# Reading a minibinder's interface with a ribonuclease inhibitor-like protein

The surface covered by this binder is a row of strands and adjoining loops on a ribonuclease inhibitor-like protein from Clupeocephala. It mixes aromatic side chains with acidic and basic ones.

The target sequence, possibly one domain of the protein: MNYASTCRNLILSAAVCGNACHYISSPALRPESITNYTHFNYNSHCVIVLYRLSGCGVTDEGCAALASALRSNPSHLRELDLSWNKLRDSVKLLSDVLQDPHCKLEKLWLRDCGITDEGCAALTSALRSNPSHLRELSLSVNKLRDSVKLLSDVLQDPRCKLEILWLYDCGVTDEGCAALTSALRSNPSHLRELHLFGNKLRDSSRKFLSDLKDDPHYKLETLYY

The starting binder, 63 residues long: MIKFKSKEDFKYEFRHRYAKNDDGEYVLFLPGQDPLILKDVDTDDPDELGEKFYEKYKEYIEQ

Here is the predicted structure of the unmutated complex.
Amino acid sequence: MNYASTCRNLILSAAVCGNACHYISSPALRPESITNYTHFNYNSHCVIVLYRLSGCGVTDEGCAALASALRSNPSHLRELDLSWNKLRDSVKLLSDVLQDPHCKLEKLWLRDCGITDEGCAALTSALRSNPSHLRELSLSVNKLRDSVKLLSDVLQDPRCKLEILWLYDCGVTDEGCAALTSALRSNPSHLRELHLFGNKLRDSSRKFLSDLKDDPHYKLETLYY
Amino acid sequence: MIKFKSKEDFKYEFRHRYAKNDDGEYVLFLPGQDPLILKDVDTDDPDELGEKFYEKYKEYIEQ
Repeated sequence: MNYASTCRNLILSAAVCGNACHYISSPALRPESITNYTHFNYNSHCVIVLYRLSGCGVTDEGCAALASALRSNPSHLRELDLSWNKLRDSVKLLSDVLQDPHCKLEKLWLRDCGITDEGCAALTSALRSNPSHLRELSLSVNKLRDSVKLLSDVLQDPRCKLEILWLYDCGVTDEGCAALTSALRSNPSHLRELHLFGNKLRDSSRKFLSDLKDDPHYKLETLYY
Repeated sequence: MIKFKSKEDFKYEFRHRYAKNDDGEYVLFLPGQDPLILKDVDTDDPDELGEKFYEKYKEYIEQ
């Protein structure tokens, strides 16, 4: 049994496939912990959709095990929440999964994960390789600063259909904000929510964001800065 | 207007949708509606914050 000292919701589950089955579970010893993941029975095989591992003390070894499990069956993963785990550089281990064209992940939540510049570069490179499925991305409370420019390369890709982007308290610079808005103008049809609250932006950046929100060809419904 | 079937469902969504403003107040952003605000709290723990938001706003968010 594996669980973080303060986390009651760490659950890792693997699909039952043929002759070999590994089931990694770290439930709180209570029934409600079972609801932290979803799996489907598919032609006598279990398919696991992982959606919650937030605040579970995921280590480098845990992240590697997760990545390995996800690589075994990448096409069914839809939601991945690793928020509040000090992943730092270990987020790079997810890049192989995310860049796999069979990966159809729609929701990726990495709030407050200590993501490094190297981690951000690996993550964004992987998303550029497989850009068309992700709909919601949270990188809130990671000190991205100028690394947010790398995210602009993902956003400007016309294959990118991201609808919701969380960058609360990320140290976004005015230069980074300019790159983000330029990317969104290049690919304006999908993003509905942009959360930039908690970044210390100058008035010029705030005007760019206001102009973006006022643009009648853009689908932005929610903008906080 | 978004509604939640249970406290557990609400707290899960809450953990990804809240922020602390410059006045030290907690703000919850839900799709298609004005943000909800919680003032005068003595915790930064997301689980406890979720509990407090749920109790304060359950008439609006529970269905």

All structures and binding effects here come from computation, not from experiment. Each variant edits the baseline, meaning the best binder so far, and its edits are dropped unless it ranks better.

## The first helix and the strands that follow

Binder H16, in the first helix, hydrogen-bonds to target D81 and rests against target W109. What does H to F at position 16 do?

Prediction: The edit is very harmful, and the model finds no reliable placement for the binder. Phenylalanine keeps a ring but lacks histidine's nitrogens, so losing the bond to the aspartate is a likely cause.

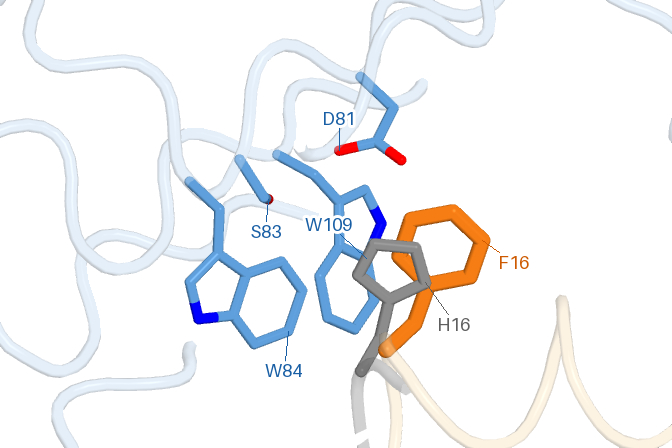
H to F at position 16 near target D81, W84 and W109, with the old side chain gray, the new one orange and target residues blue. Each close-up shows one of several predicted models, with close polar atoms joined by dashes; a bond that most other predictions lack is treated as absent in the text.

Binder E13 grazes target W109, binder R17 lies on target W166 and forms a salt bridge with target E193, and binder N21 touches target F197. What follows from E to N at position 13, R to E at position 17 and N to Q at position 21?

Prediction: The variant ranks far worse, and its position on the target is uncertain. Placing an acid beside target E193 may turn attraction into repulsion, though the other edits could contribute.

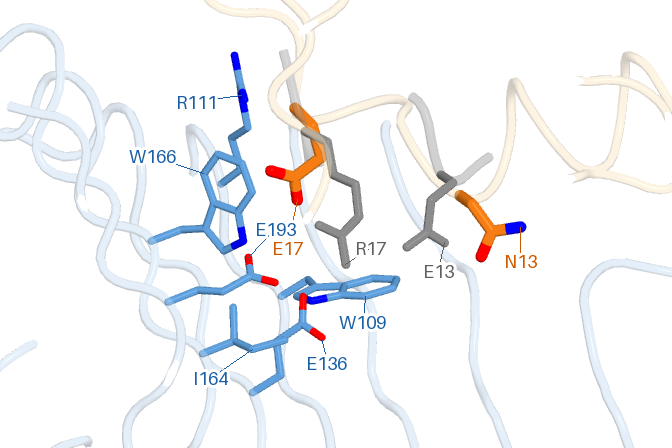
R to E at position 17 and E to N at position 13, overlaid on the baseline pose near target W109, W166 and E193.

On the binder's strands, A19 meets target Y168 and F197, while F29 meets target W166, H195 and Y224. Binder loop residues I2 and D23 make no lasting contact. How does the design fare with I to A at position 2, A to L at position 19, D to K at position 23 and F to P at position 29?

Prediction: Modelled binding weakens. Leucine additionally reaches target Y224, but proline only skims that residue, the binder shifts, and its P35 leaves the same tyrosine. Proline plausibly both removes a broad packing surface and disturbs the strand.

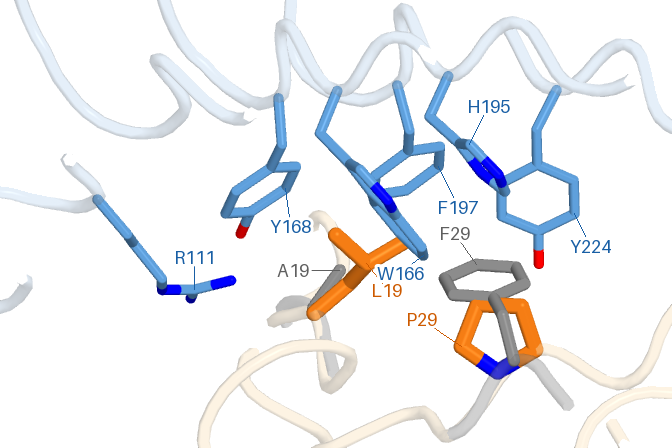
A to L at position 19 and F to P at position 29, with target W166, Y168, F197 and Y224.

Binder R15 leans on target W84, and binder R17 engages target W166 and E193. The binder's E13 and Q33 brush target W109 and Y224, respectively. What comes of E to D at position 13, R to P at position 15, R to K at position 17 and Q to W at position 33?

Prediction: The effect is negative. Aspartate and proline keep the old contacts, proline adds a backbone hydrogen bond to target R111, and tryptophan finds no steady partner. Lysine stays on target W166 but loses the salt bridge despite its positive charge. That loss, or proline straining the helix, may be responsible.

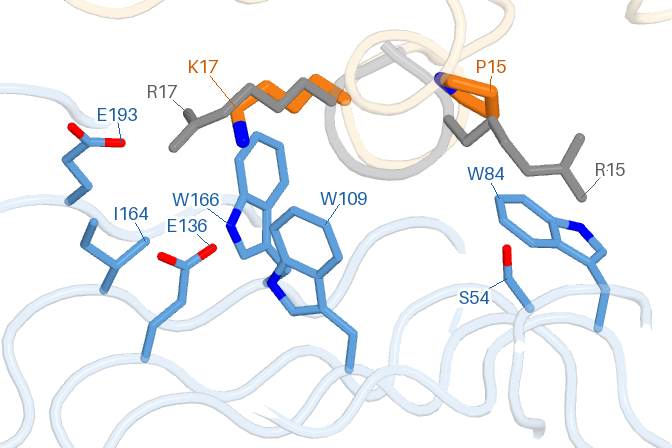
R to P at position 15 and R to K at position 17, with target W84, W166 and E193.

Binder E8 hydrogen-bonds to target T35, binder E13 lies at the edge of target W109, and binder F29 covers target W166, H195 and Y224. What about E to S at position 8, E to K at position 13 and F to N at position 29?

Prediction: The combination is very harmful and leaves no trustworthy pose. A small polar asparagine probably suits the aromatic patch poorly, but its effect cannot be separated from the others.

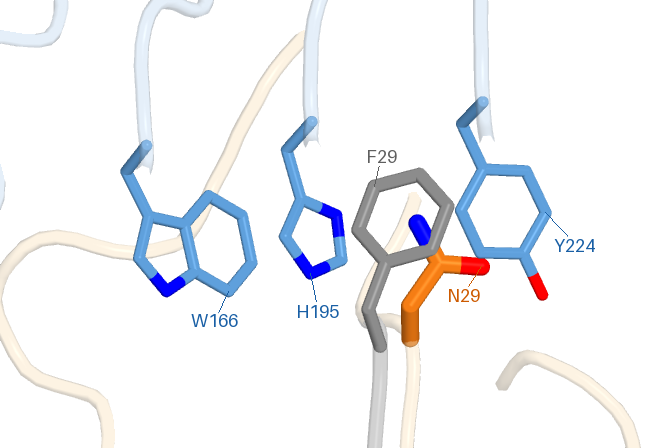
F to N at position 29, overlaid on the baseline pose beside target W166, H195 and Y224.

Binder Y12 sits against target R52 and W109. Binder Y18 contacts target W84 and R111, bonding to the latter through its backbone, and binder F29 occupies the patch just described. What happens with Y to F at position 12, Y to L at position 18 and F to E at position 29?

Prediction: This variant ranks far worse, with no dependable docking arrangement. A lost hydroxyl, a lost ring and a charge pressed against aromatic side chains are all possible causes.

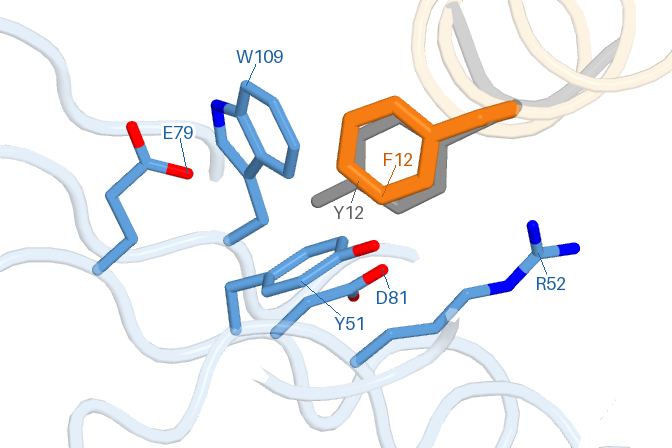
Y to F at position 12, overlaid on the baseline pose near target R52, D81 and W109.

And Y to F at position 18 alone, which removes just the hydroxyl from the ring lying against target W84 and R111?

Prediction: The effect is strongly negative, and the binder cannot be placed with confidence. The hydroxyl appears to matter, but the baseline's contacts do not explain why, since phenylalanine could make the same backbone bond.

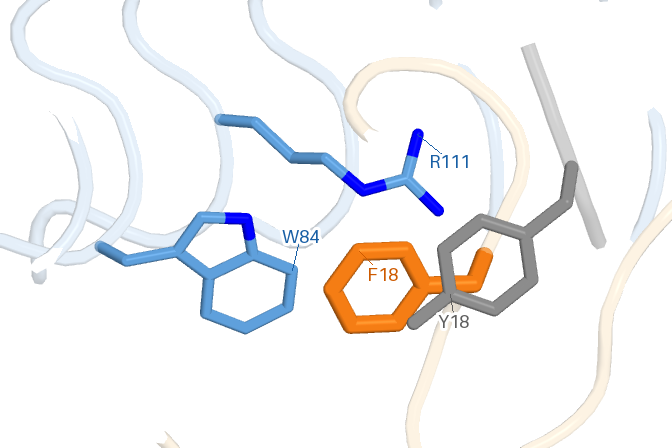
Y to F at position 18, with target W84 and R111.

## Around target F197 and Y224

Binder F29, in the second strand, presses against target W166, H195 and Y224. What is the effect of F to I at position 29?

Prediction: The edit is helpful, and this variant becomes the baseline. Isoleucine keeps those partners and adds target F197, which binder V27 now touches too. A branched hydrophobic side chain that favors strands may fit here better than a ring, while offering packing that proline, asparagine and glutamate would not.

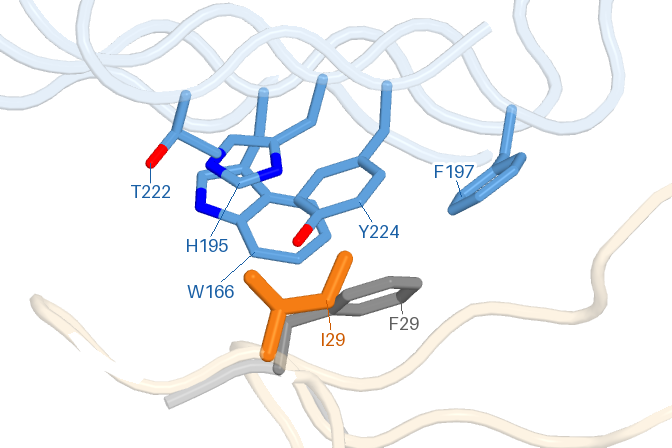
F to I at position 29, with target W166, H195, F197 and Y224.

The binder's R15 and P46 touch target W84, its Y18 engages target R111, and its new I29 fills the aromatic patch. Where do R to Q at position 15, Y to T at position 18, I to K at position 29 and P to M at position 46 lead?

Prediction: Binding is expected to weaken greatly. Glutamine stays on target W84 and gains a backbone bond to target R111, but threonine keeps only its backbone bond, lysine reaches only target T222 and Y224, and methionine disengages. Salt bridges to target E193 and R206 and a backbone bond to target Y168 also vanish, suggesting damage spread across the interface.

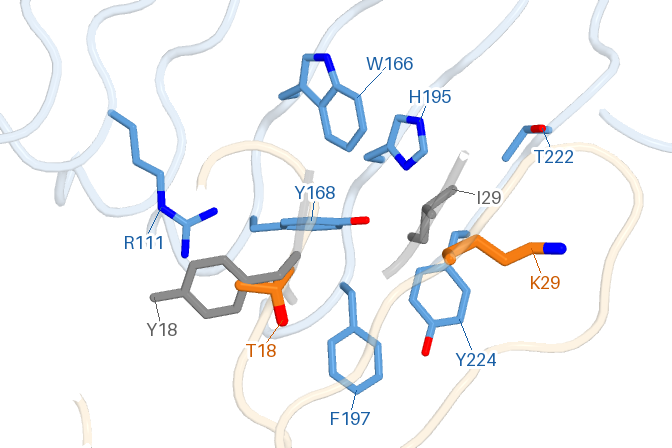
I to K at position 29 and Y to T at position 18, with target R111, W166, T222 and Y224.

Binder A19 offers a methyl group to target Y168 and F197, while binder F14 and D44 have no regular target partner. How do F to L at position 14, A to F at position 19 and D to S at position 44 compare with the baseline?

Prediction: The variant ranks better, and all three edits carry forward. Binder F19 spans target Y168, F197 and Y224, and binder Y18 settles against target W84. Binder D22 gives up its salt bridge to target R206 and takes over from binder V27 and I29 on target F197. Broader aromatic packing at position 19 is a plausible reason, though that edit is not tested alone.

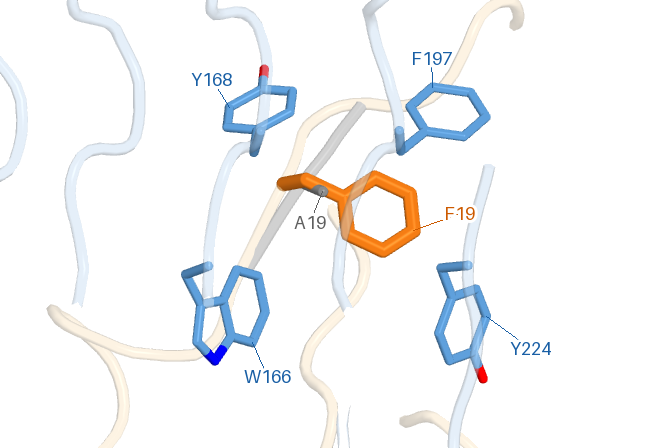
A to F at position 19, with target Y168, F197 and Y224.

## The third strand, second helix and connecting loop

Binder K52, in the second helix, makes no consistent contact with the target. Does K to Y at position 52 matter?

Prediction: It is very harmful. Tyrosine makes no steady contact either, yet packing is lost between binder Y18 and target W84 and R111, and between binder H16 and target D81. Other contacts form with target K107, W109 and R111. The effect seems indirect, and its origin is unclear.

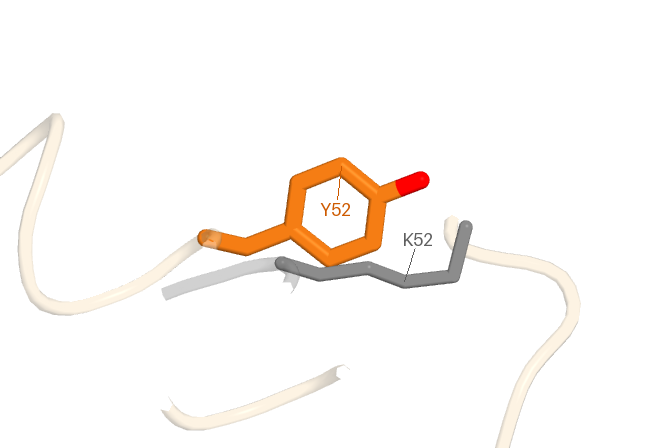
K to Y at position 52, with no target residue close enough to draw.

Binder K39 sits in a loop, also without a stable target partner. What does K to S at position 39 bring?

Prediction: The edit is harmless, ranking about the same, so the baseline keeps its lysine. Serine also stays out of the interface, which probably explains the tolerance.

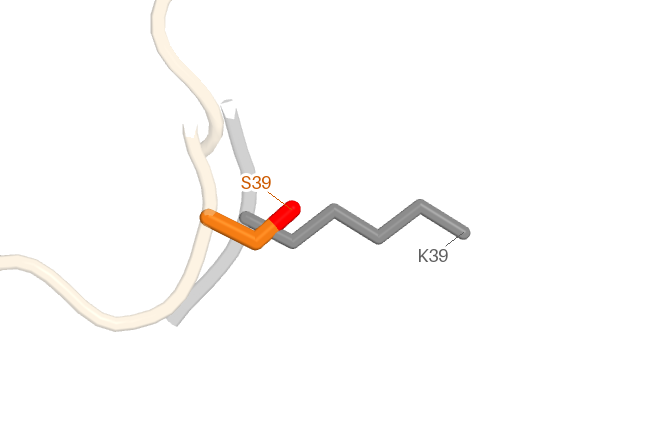
K to S at position 39, with no target residue within drawing range.

Binder Q33 and D34 in the third strand, and K52 and I61 in the second helix, all lack persistent target contacts. What results from Q to G at position 33, D to E at position 34, K to Y at position 52 and I to L at position 61?

Prediction: Together they strengthen modelled binding and enter the baseline. Glycine's backbone hydrogen-bonds to target Y224, glutamate grazes it, and the other edited residues remain out of contact. The binder shifts, its D9 forming a salt bridge with target R52 and its Y12 packing against target D81 and W109, while its R15, H16 and D22 lose some packing.

Glycine's flexibility may permit this seating, but no single edit can claim the gain. The tyrosine at position 52, harmful alone, is accommodated here, so its effect seems to depend on the other edits.

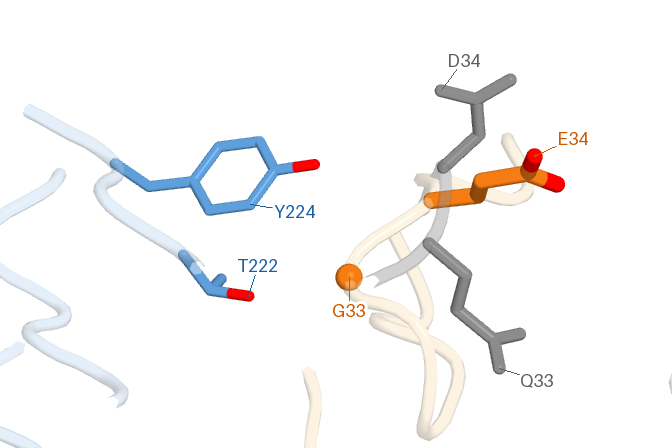
Q to G at position 33 and D to E at position 34 near target T222 and Y224, with the old binder overlaid on the new pose.

Binder P46, in the second helix, rests on target W84. How does P to E at position 46 play out?

Prediction: The effect is strongly negative. Glutamate holds no contact and the binder moves, losing its Y18 side chain's grip on target R111 and its K20 backbone bond to target Y168. Proline's nonpolar ring may brace the binder against the tryptophan in a way a flexible acid cannot.

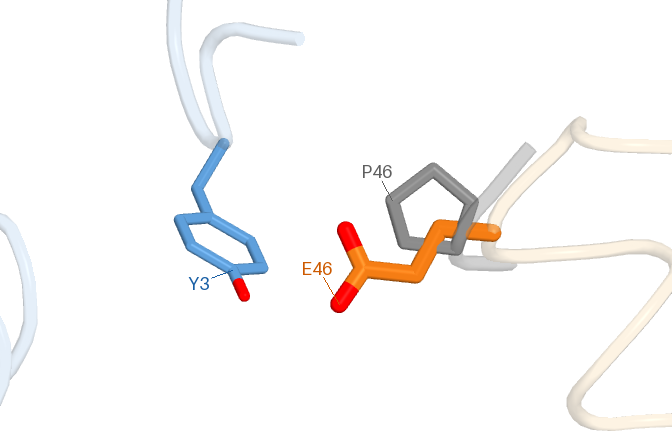
P to E at position 46 with target Y3, the old binder overlaid on the new pose.

## The first helix and its neighbors

Binder R15 now hydrogen-bonds to target S54, and binder F19 covers target Y168, F197 and Y224. The binder's E34 skims target Y224, and its D45 has no steady partner. What do R to M at position 15, F to L at position 19, E to V at position 34 and D to K at position 45 do?

Prediction: The variant ranks far worse. Methionine merely brushes target W84, leucine keeps phenylalanine's partners, and valine and lysine make no lasting contact. The pose changes, and hydrogen bonds to target S54, R111 and Y224 disappear. These losses may outweigh the easing of a like-charge encounter between binder E13 and target E79.

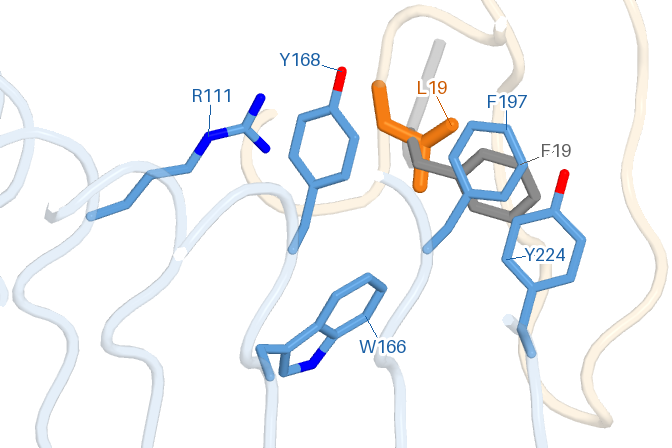
F to L at position 19, with target Y168, F197 and Y224.

Binder Y12 nestles among target R52, D81 and W109 and hydrogen-bonds to the aspartate. What about Y to L at position 12?

Prediction: Computed binding weakens sharply. Leucine retains only target R52, the binder shifts, and its E13 loses a salt bridge to target K107. The site probably calls for tyrosine's combination of reach, flat ring and polar tip.

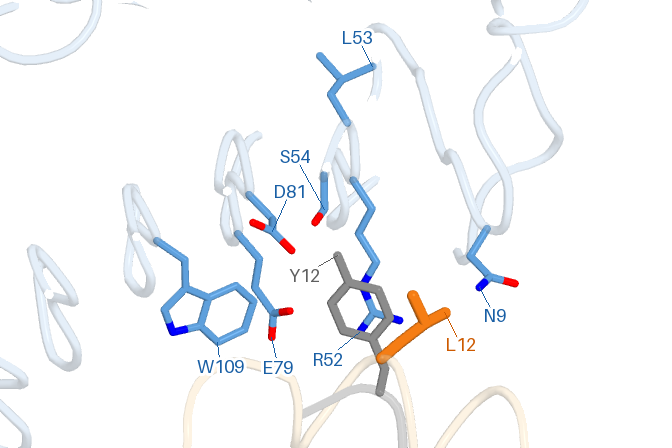
Y to L at position 12, with target R52, D81 and W109.

## The interface as a whole

The best design is the baseline formed by the joint edits at positions 33, 34, 52 and 61. It carries L14, F19, I29, G33, E34, S44, Y52 and L61, ranks far better than the start, and has a confidently predicted interface.

Its sequence: MIKFKSKEDFKYELRHRYFKNDDGEYVLILPGGEPLILKDVDTSDPDELGEYFYEKYKEYLEQ

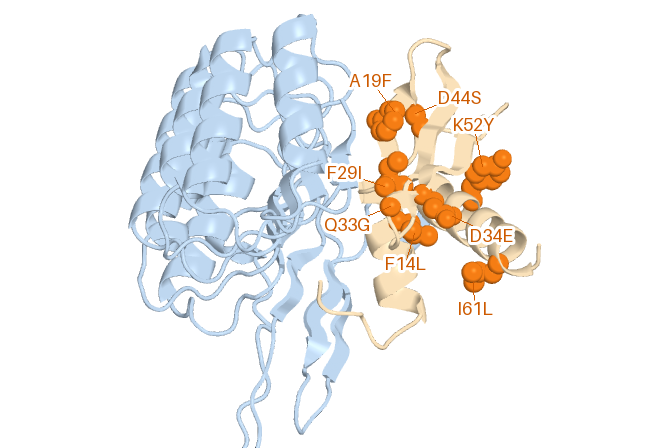
The whole final complex, with the target pale blue, the binder pale orange and side chains that differ from the start as orange spheres.

Along the binder's first helix, the predictions favor rings that can hydrogen-bond: Y12 and H16 both bond to target D81 and lie against target W109. Complementary charges flank them, with binder D9, E13 and R17 pairing with target R52, K107 and E193, respectively. Binder R15 adds a hydrogen bond to target S54. Tyrosine is preferred at position 18, beside target R111, and proline at position 46, against target W84.

On the target's aromatic patch of W166, Y168, H195, F197 and Y224, the predictions favor hydrophobic packing. The clearest case is isoleucine at binder position 29, while F19 and G33 are supported only as parts of combined edits. Binder N21, P35 and the backbone of K20 complete this side of the interface.

The predictions argue against stripping the polar groups from binder positions 12, 16 and 18, or putting an acid at position 46. Less directly, they disfavor replacing R17 and placing proline, polar or charged residues at position 29.